User: The target is a carrier domain-containing protein from Pseudonocardiaceae.

Target sequence: MPTPAFDSILLRHLRFAPDGQPLEPDASLRELGLDSMRSVELLFDLEDHYQVTLDEEALNAATFATPRSLYDAVLRAGGSESGALAS

Starting binder: EKIFIYDGYEIIIKEDNVRLTLPSEEKNLYAIMERDPDDPNYVILKLIRVDPKDPGHPEEEELKIKVDSEETLERARKYLRFIFILELAQ

In silico complex, binder last:
Amino acid sequence: MPTPAFDSILLRHLRFAPDGQPLEPDASLRELGLDSMRSVELLFDLEDHYQVTLDEEALNAATFATPRSLYDAVLRAGGSESGALAS
Amino acid sequence: EKIFIYDGYEIIIKEDNVRLTLPSEEKNLYAIMERDPDDPNYVILKLIRVDPKDPGHPEEEELKIKVDSEETLERARKYLRFIFILELAQ
Repeated sequence: MPTPAFDSILLRHLRFAPDGQPLEPDASLRELGLDSMRSVELLFDLEDHYQVTLDEEALNAATFATPRSLYDAVLRAGGSESGALAS
Repeated sequence: EKIFIYDGYEIIIKEDNVRLTLPSEEKNLYAIMERDPDDPNYVILKLIRVDPKDPGHPEEEELKIKVDSEETLERARKYLRFIFILELAQ
């Protein structure tokens, strides 16, 4: 389940994210305005925040389809909220 | 000059530039990574889309990335390849 900390990073890269509403974990990120270049920007932010590197098997369109699929990929790479950088 | 093959496409890397030549029947897509001339700790990623029906009006997008190590620079290169994966999945 994506956390509020994860969602706050993700929201910075969504053009059409709903104001004042939680992100649905299975919502389409593309429909919320995530494009190819924003996906790369988001990836850098997530890897820096969680101190992980997603491998090439995780770097695909399906991983970036929803908040849940992306958060699960961060967890599989070894990320955790306790290990994340405090900003 | 290094050449990689991904999903039948050639990716050409020249002096921190990455170019992908698509088949002539598809849009031409180029990703370029250059050192920021004003700050050597940053690189600029440019994604350039050229519609063969309107080649005089390329669409360009830029992203500036801090790269202060060889590891971070290699991450940026991998992300150039990832951009093409996302564009081809469209």

Advisor: All structures and binding changes here are computed predictions, unconfirmed by measurement.

User: Ile83, on the binder's helix, packs against target Met37 and Val40. Tell me plainly whether I83A helps or harms binding.

Advisor: It is predicted to help, and becomes the current lead. Ala83 rests on target Ser36, which gains a backbone hydrogen bond with binder Glu87. A smaller side chain may let the helix settle closer.

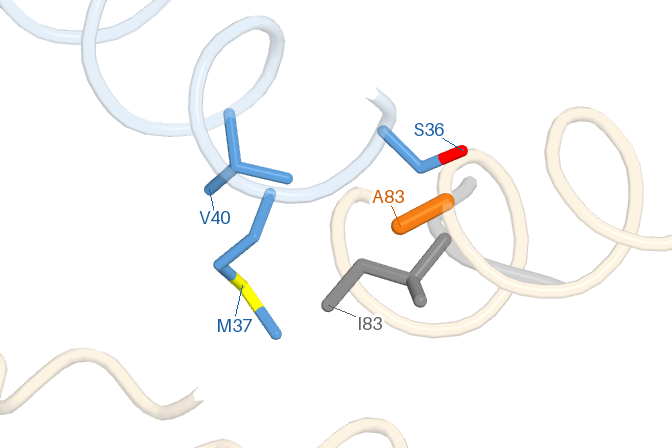
I83A near target Ser36, Met37 and Val40, with the old side chain gray, the new one orange and target residues blue. Only one of the repeated predictions is pictured each time, with dashes for its possible hydrogen bonds; the text goes by what most predictions agree on, which may be fewer bonds.

User: Binder Tyr79 touches target Val40, Leu43, Phe44 and Leu59 and hydrogen-bonds to Glu47. If I introduce Y79R with A83L, does binding go down?

Advisor: Yes, it is predicted to drop. Arg79 forms a salt bridge with target Glu47 but leaves Val40 and Leu59, while Leu83 reaches Ser36, Met37 and Val40. Lost hydrophobic contact or renewed bulk at 83 could be responsible.

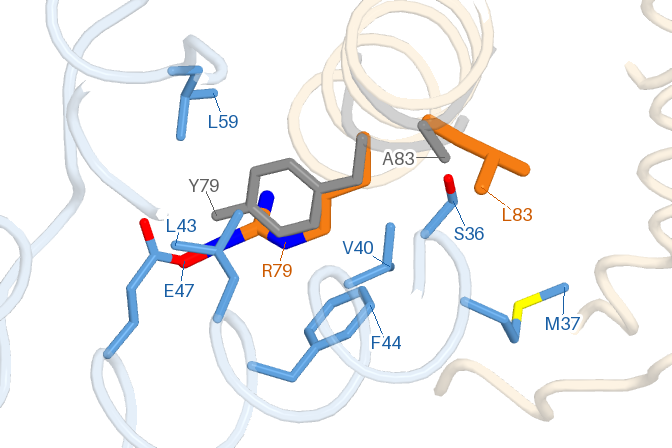
Y79R and A83L with target Ser36, Met37, Val40, Leu43, Phe44, Glu47 and Leu59.

User: Leu63, on the binder's third strand, contacts target Met37, Val40 and Glu41, and Glu87 hydrogen-bonds to Ser36. What happens with L63M and E87P?

Advisor: Binding probably deteriorates sharply, and no reliable complex emerges. Proline could disrupt the helix and its Ser36 bonds, though methionine may contribute.

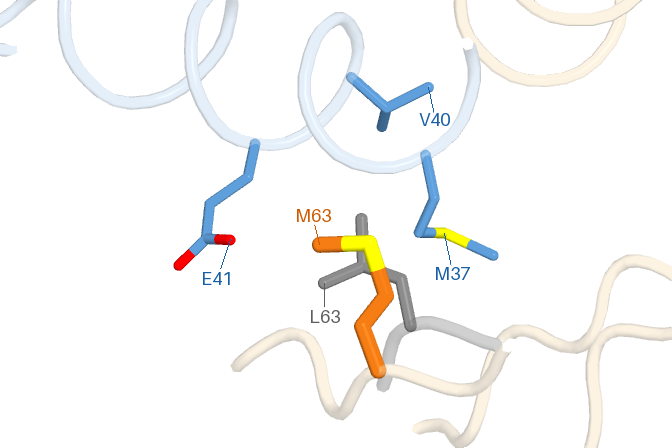
L63M with target Met37, Val40 and Glu41.

User: On the binder's helix, Phe82 touches target Leu59, Asn60 and Phe64, and Leu86 touches Ser36 and Ala61. Is binding lost with F82Q and L86Q?

Advisor: Yes, predicted binding declines. Gln82 contacts target Leu59 and hydrogen-bonds to its backbone, but Gln86 only grazes the surface. Two polar amides may suit this largely hydrophobic patch poorly.

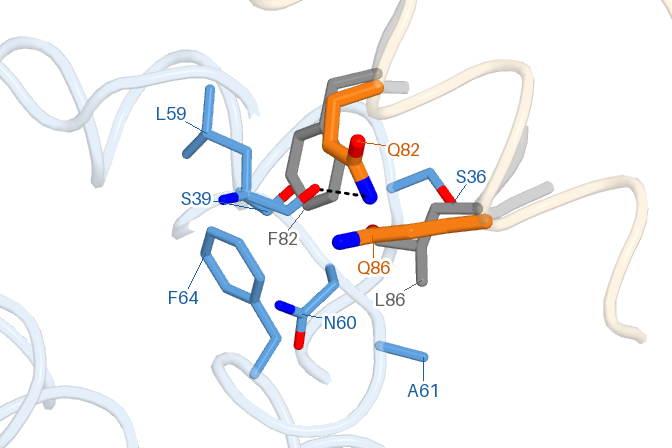
F82Q and L86Q with target Ser36, Leu59, Asn60, Ala61 and Phe64.

User: Binder Glu61 lies near the target's similarly negative Asp35, and Leu63 still covers Met37, Val40 and Glu41. Does E61L with L63M help or hurt?

Advisor: It hurts, in the prediction. Leu61 meets target Met37, while Met63 trades Met37 for Phe44, and binder Glu87 loses its backbone bond to Ser36. This rearrangement may outweigh any relief of charge repulsion.

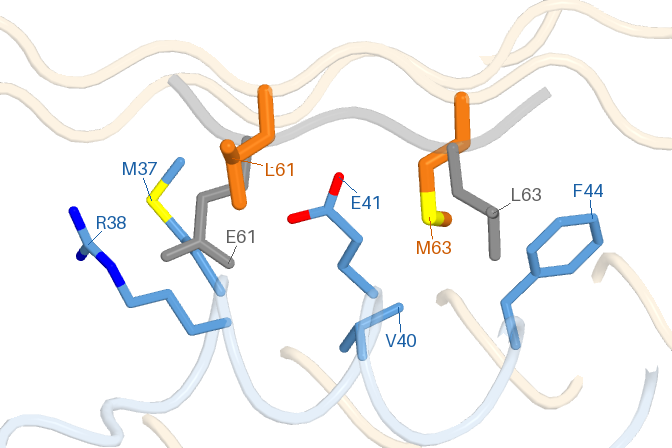
E61L and L63M with target Met37, Val40, Glu41 and Phe44, the old binder overlaid on the new pose.

User: Binder Asn17 sits in a loop without steady target contact, and Phe82 lies against target Leu59, Asn60 and Phe64. Is N17P with F82S neutral?

Advisor: No, it is predicted to be beneficial, and both mutations join the current lead. Ser82 keeps only target Leu59, but binder Lys78 gains a salt bridge to Glu47, and binder Thr72 and Arg75 make new contacts with Phe44. Removing the ring may reseat the helix. Pro17 stays clear of the target but could stiffen its loop, so the credit is unresolved.

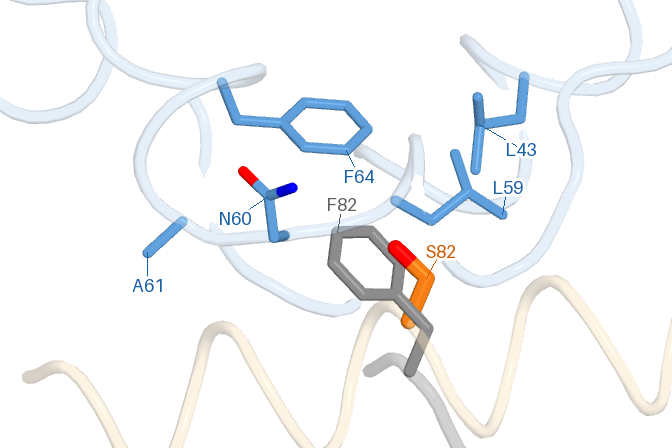
F82S with target Leu43, Leu59, Asn60, Ala61 and Phe64.

User: Binder Tyr79 now lies against target Val40, Leu43, Phe44 and Glu47, hydrogen-bonding to the last. Does Y79L help or harm?

Advisor: Neither, really: predicted binding is similar, so the lead keeps tyrosine. The binder shifts, placing Leu79 against target Met37, Val40, Glu41 and Phe44. Another hydrophobic residue can apparently serve, though in a different pose.

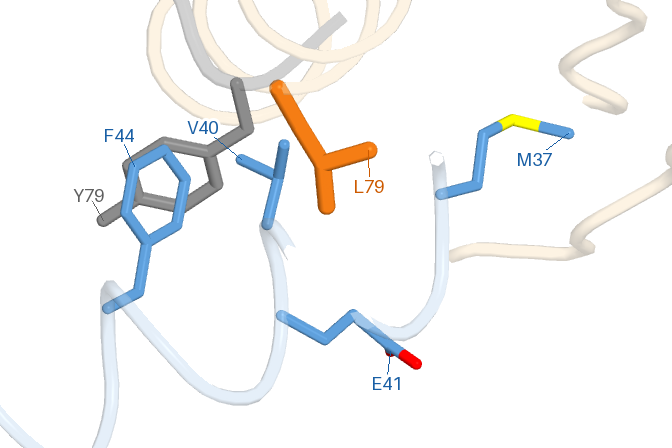
Y79L with target Met37, Val40, Glu41 and Phe44, the old binder overlaid on the new pose.

User: Binder Glu62 only brushes target Met37, and Leu80 only brushes Val40. If I introduce E62N and L80V, does binding go down?

Advisor: Yes, modelled binding drops steeply. Asn62 still brushes Met37, Val80 has no steady contact, and binder Ala83 leaves target Ser36. The contacts hardly explain so large a loss, though valine's poor fit to helices might matter.

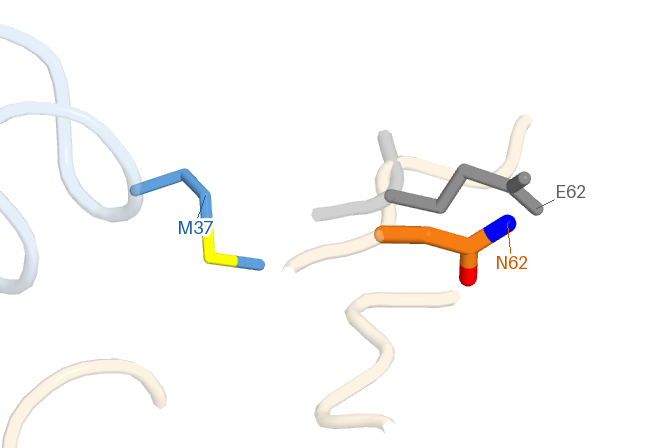
E62N with target Met37.

User: What happens with E10K, at a binder loop position lacking steady target contact?

Advisor: Binding probably stays level, so the lead is unchanged. Lys10 also stays off the target, presumably too distant for its charge to matter.

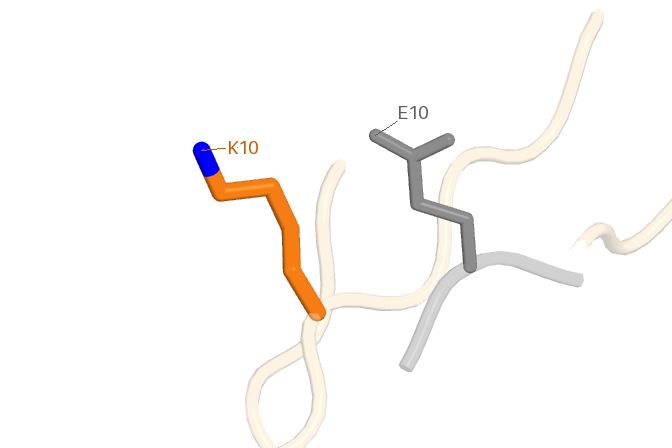
E10K, the old binder overlaid on the new pose, with no target residue near enough to draw.

User: Binder Arg75 forms salt bridges with target Glu47 and Asp48, lies against Phe44 and hydrogen-bonds to its backbone. Binder Ala76 skims Phe44. Is binding lost with R75K and A76G?

Advisor: Yes, it is expected to decline. Lys75 keeps Glu47 and the Phe44 packing but loses Asp48 and the backbone bond. Lysine probably cannot match the span of arginine's guanidinium group, and Gly76, still skimming Phe44, may loosen the helix.

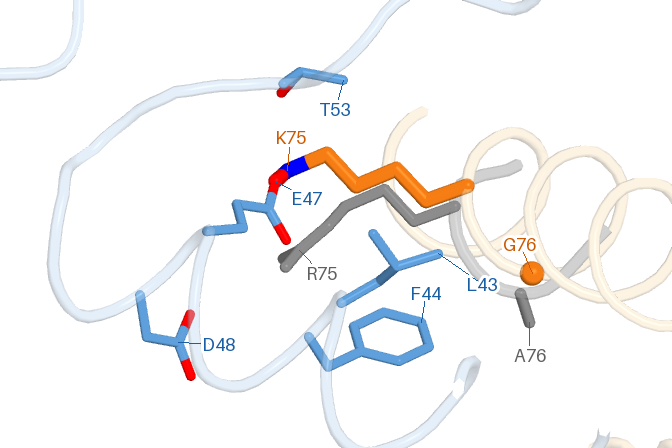
R75K and A76G with target Phe44, Glu47 and Asp48.

User: With binder Arg75 bridging target Glu47 and Asp48, and Ala83 on Ser36, does R75H with A83K help or hurt?

Advisor: It hurts greatly in the prediction, leaving no dependable pose. Histidine is shorter and mostly uncharged, and lysine may crowd position 83. Either could be responsible.

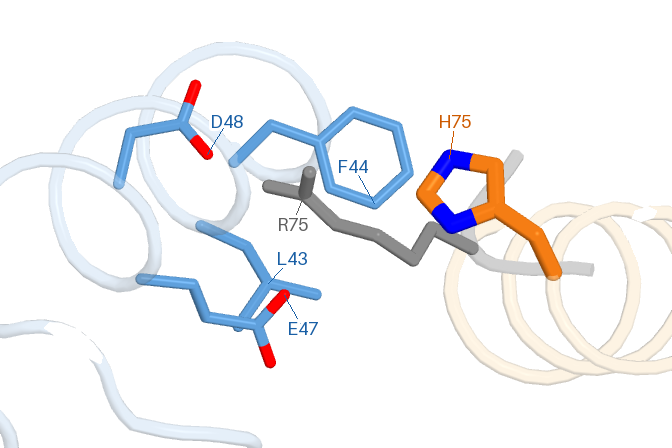
R75H with target Leu43, Phe44, Glu47 and Asp48.

User: Binder Ser82 touches target Leu59, and Ala83 touches Ser36. Is S82V with A83I neutral?

Advisor: No, it is predicted to be detrimental. Val82 adds target Val40 and Ile83 returns to Met37 and Val40, but binder Thr72 loses Phe44 and Arg75 loses its backbone bond there. The added bulk may displace the helix, consistent with alanine's earlier advantage over isoleucine.

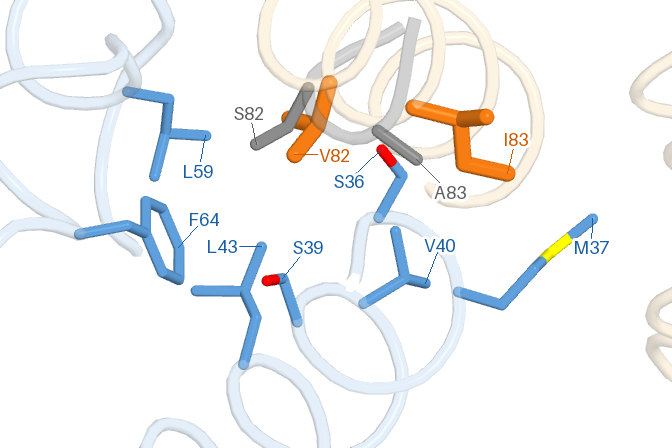
S82V and A83I with target Ser36, Met37, Val40 and Leu59.

User: Binder Arg75 pairs with target Glu47 and Asp48, while Leu80 grazes Val40. Do R75L and L80R help or harm?

Advisor: They harm predicted binding severely, and no convincing complex forms. Leucine cannot make those salt bridges, and arginine at 80 may disturb the binder's own packing.

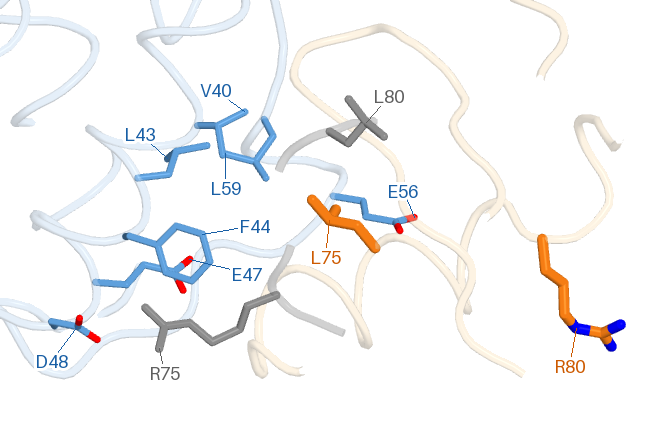
R75L and L80R with target Val40, Phe44, Glu47 and Asp48, the variant overlaid on the earlier design's pose.

User: Lys46, on the binder's second strand, grazes target Met37, and Ser82 touches Leu59. If I introduce K46P and S82Y, does binding go down?

Advisor: Yes, it is predicted to drop heavily, with no trustworthy pose. Proline could break the strand's hydrogen bonding, and tyrosine restores bulk at 82. Their effects cannot be separated.

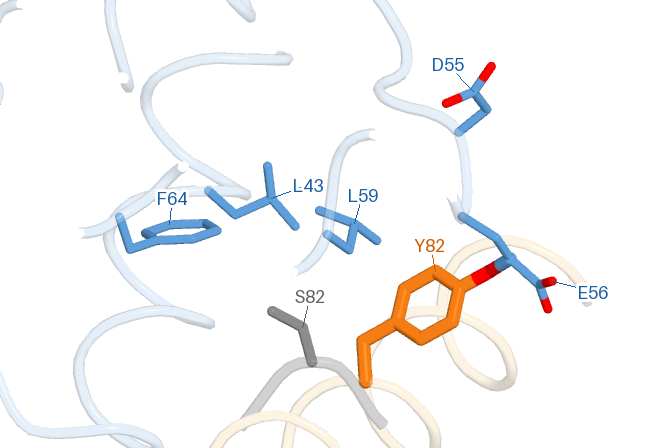
S82Y with target Leu43, Glu56, Leu59 and Phe64.

User: Binder strand residues Leu45 and Leu63 both cover target Met37 and Val40, and Leu63 also touches Glu41. What happens with L45W and L63S?

Advisor: Binding probably deteriorates greatly, and the binder's placement becomes uncertain. Tryptophan may be too large for this hydrophobic patch, and serine too small and polar.

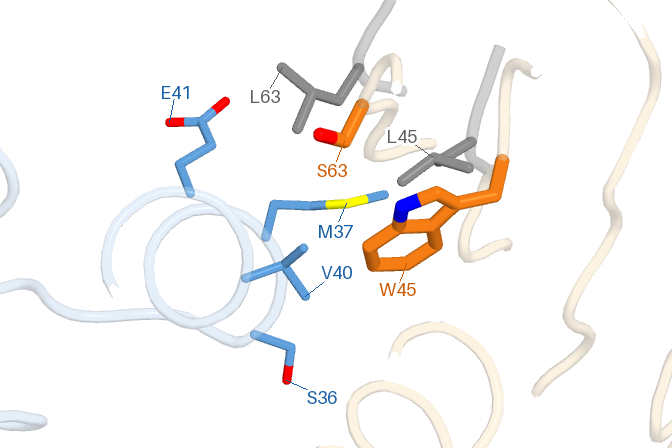
L45W and L63S with target Ser36, Met37, Val40 and Glu41.

User: Binder Glu61 remains near target Asp35, and Glu62 skims Met37. Is binding lost with E61T and E62S?

Advisor: No, a gain is predicted, and both mutations join the current lead. Thr61 and Ser62 only brush target Met37, so reduced repulsion from an acidic target is plausible. Earlier variants that removed either charge fared worse, but each carried another mutation, so that explanation is tentative.

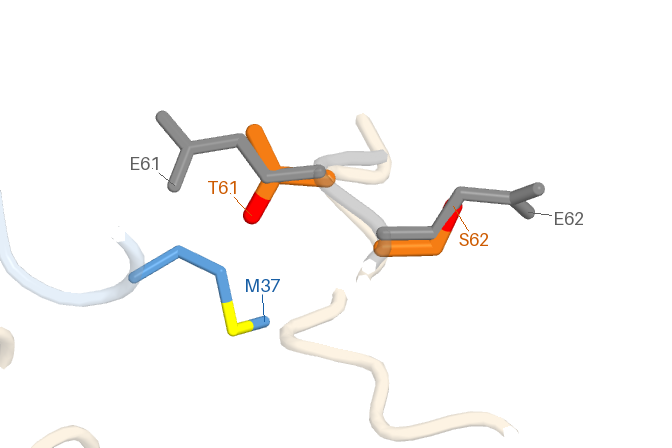
E61T and E62S with target Met37.

User: Which design is best overall, and what does this target want?

Advisor: The best carries N17P, E61T, E62S, F82S and I83A. It is predicted to bind far better than the start, with a confidently modelled interface.

Final binder: EKIFIYDGYEIIIKEDPVRLTLPSEEKNLYAIMERDPDDPNYVILKLIRVDPKDPGHPEETSLKIKVDSEETLERARKYLRSAFILELAQ

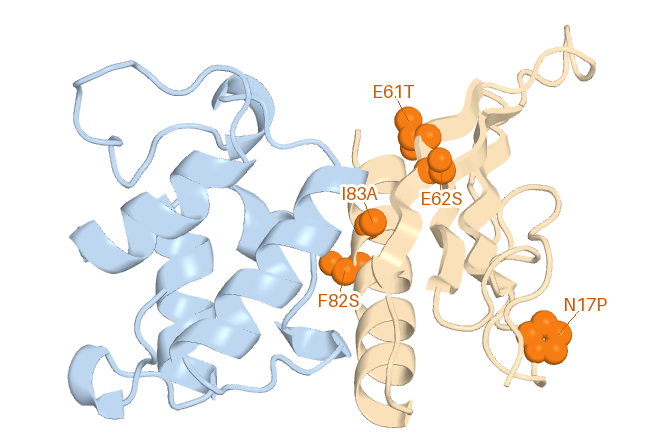
The final complex, with the target pale blue, the binder pale orange and side chains that differ from the start as orange spheres.

The predictions favor hydrophobic cover over target Met37, Val40, Leu43 and Phe44, supplied by binder Leu45, Leu47, Leu63, Ile65 and Tyr79, with leucine tolerated at 79. Binder Leu86 covers target Ala61 and Phe64.

Around that patch, they favor positive side chains facing the target's acids: binder Arg75 to Glu47 and Asp48, Lys78 to Glu47, and Arg81 to Glu56. Binder Glu87 and Gln90 hydrogen-bond to target Ser36. Small residues appear to suit binder positions 82 and 83, and small, uncharged polar ones 61 and 62.

They disfavor bulk at 82 and 83, replacing Arg75, Leu63 or Leu80, and proline within a strand or helix. Only the preference for alanine over isoleucine at 83 is isolated, while the other warnings rest on paired mutations.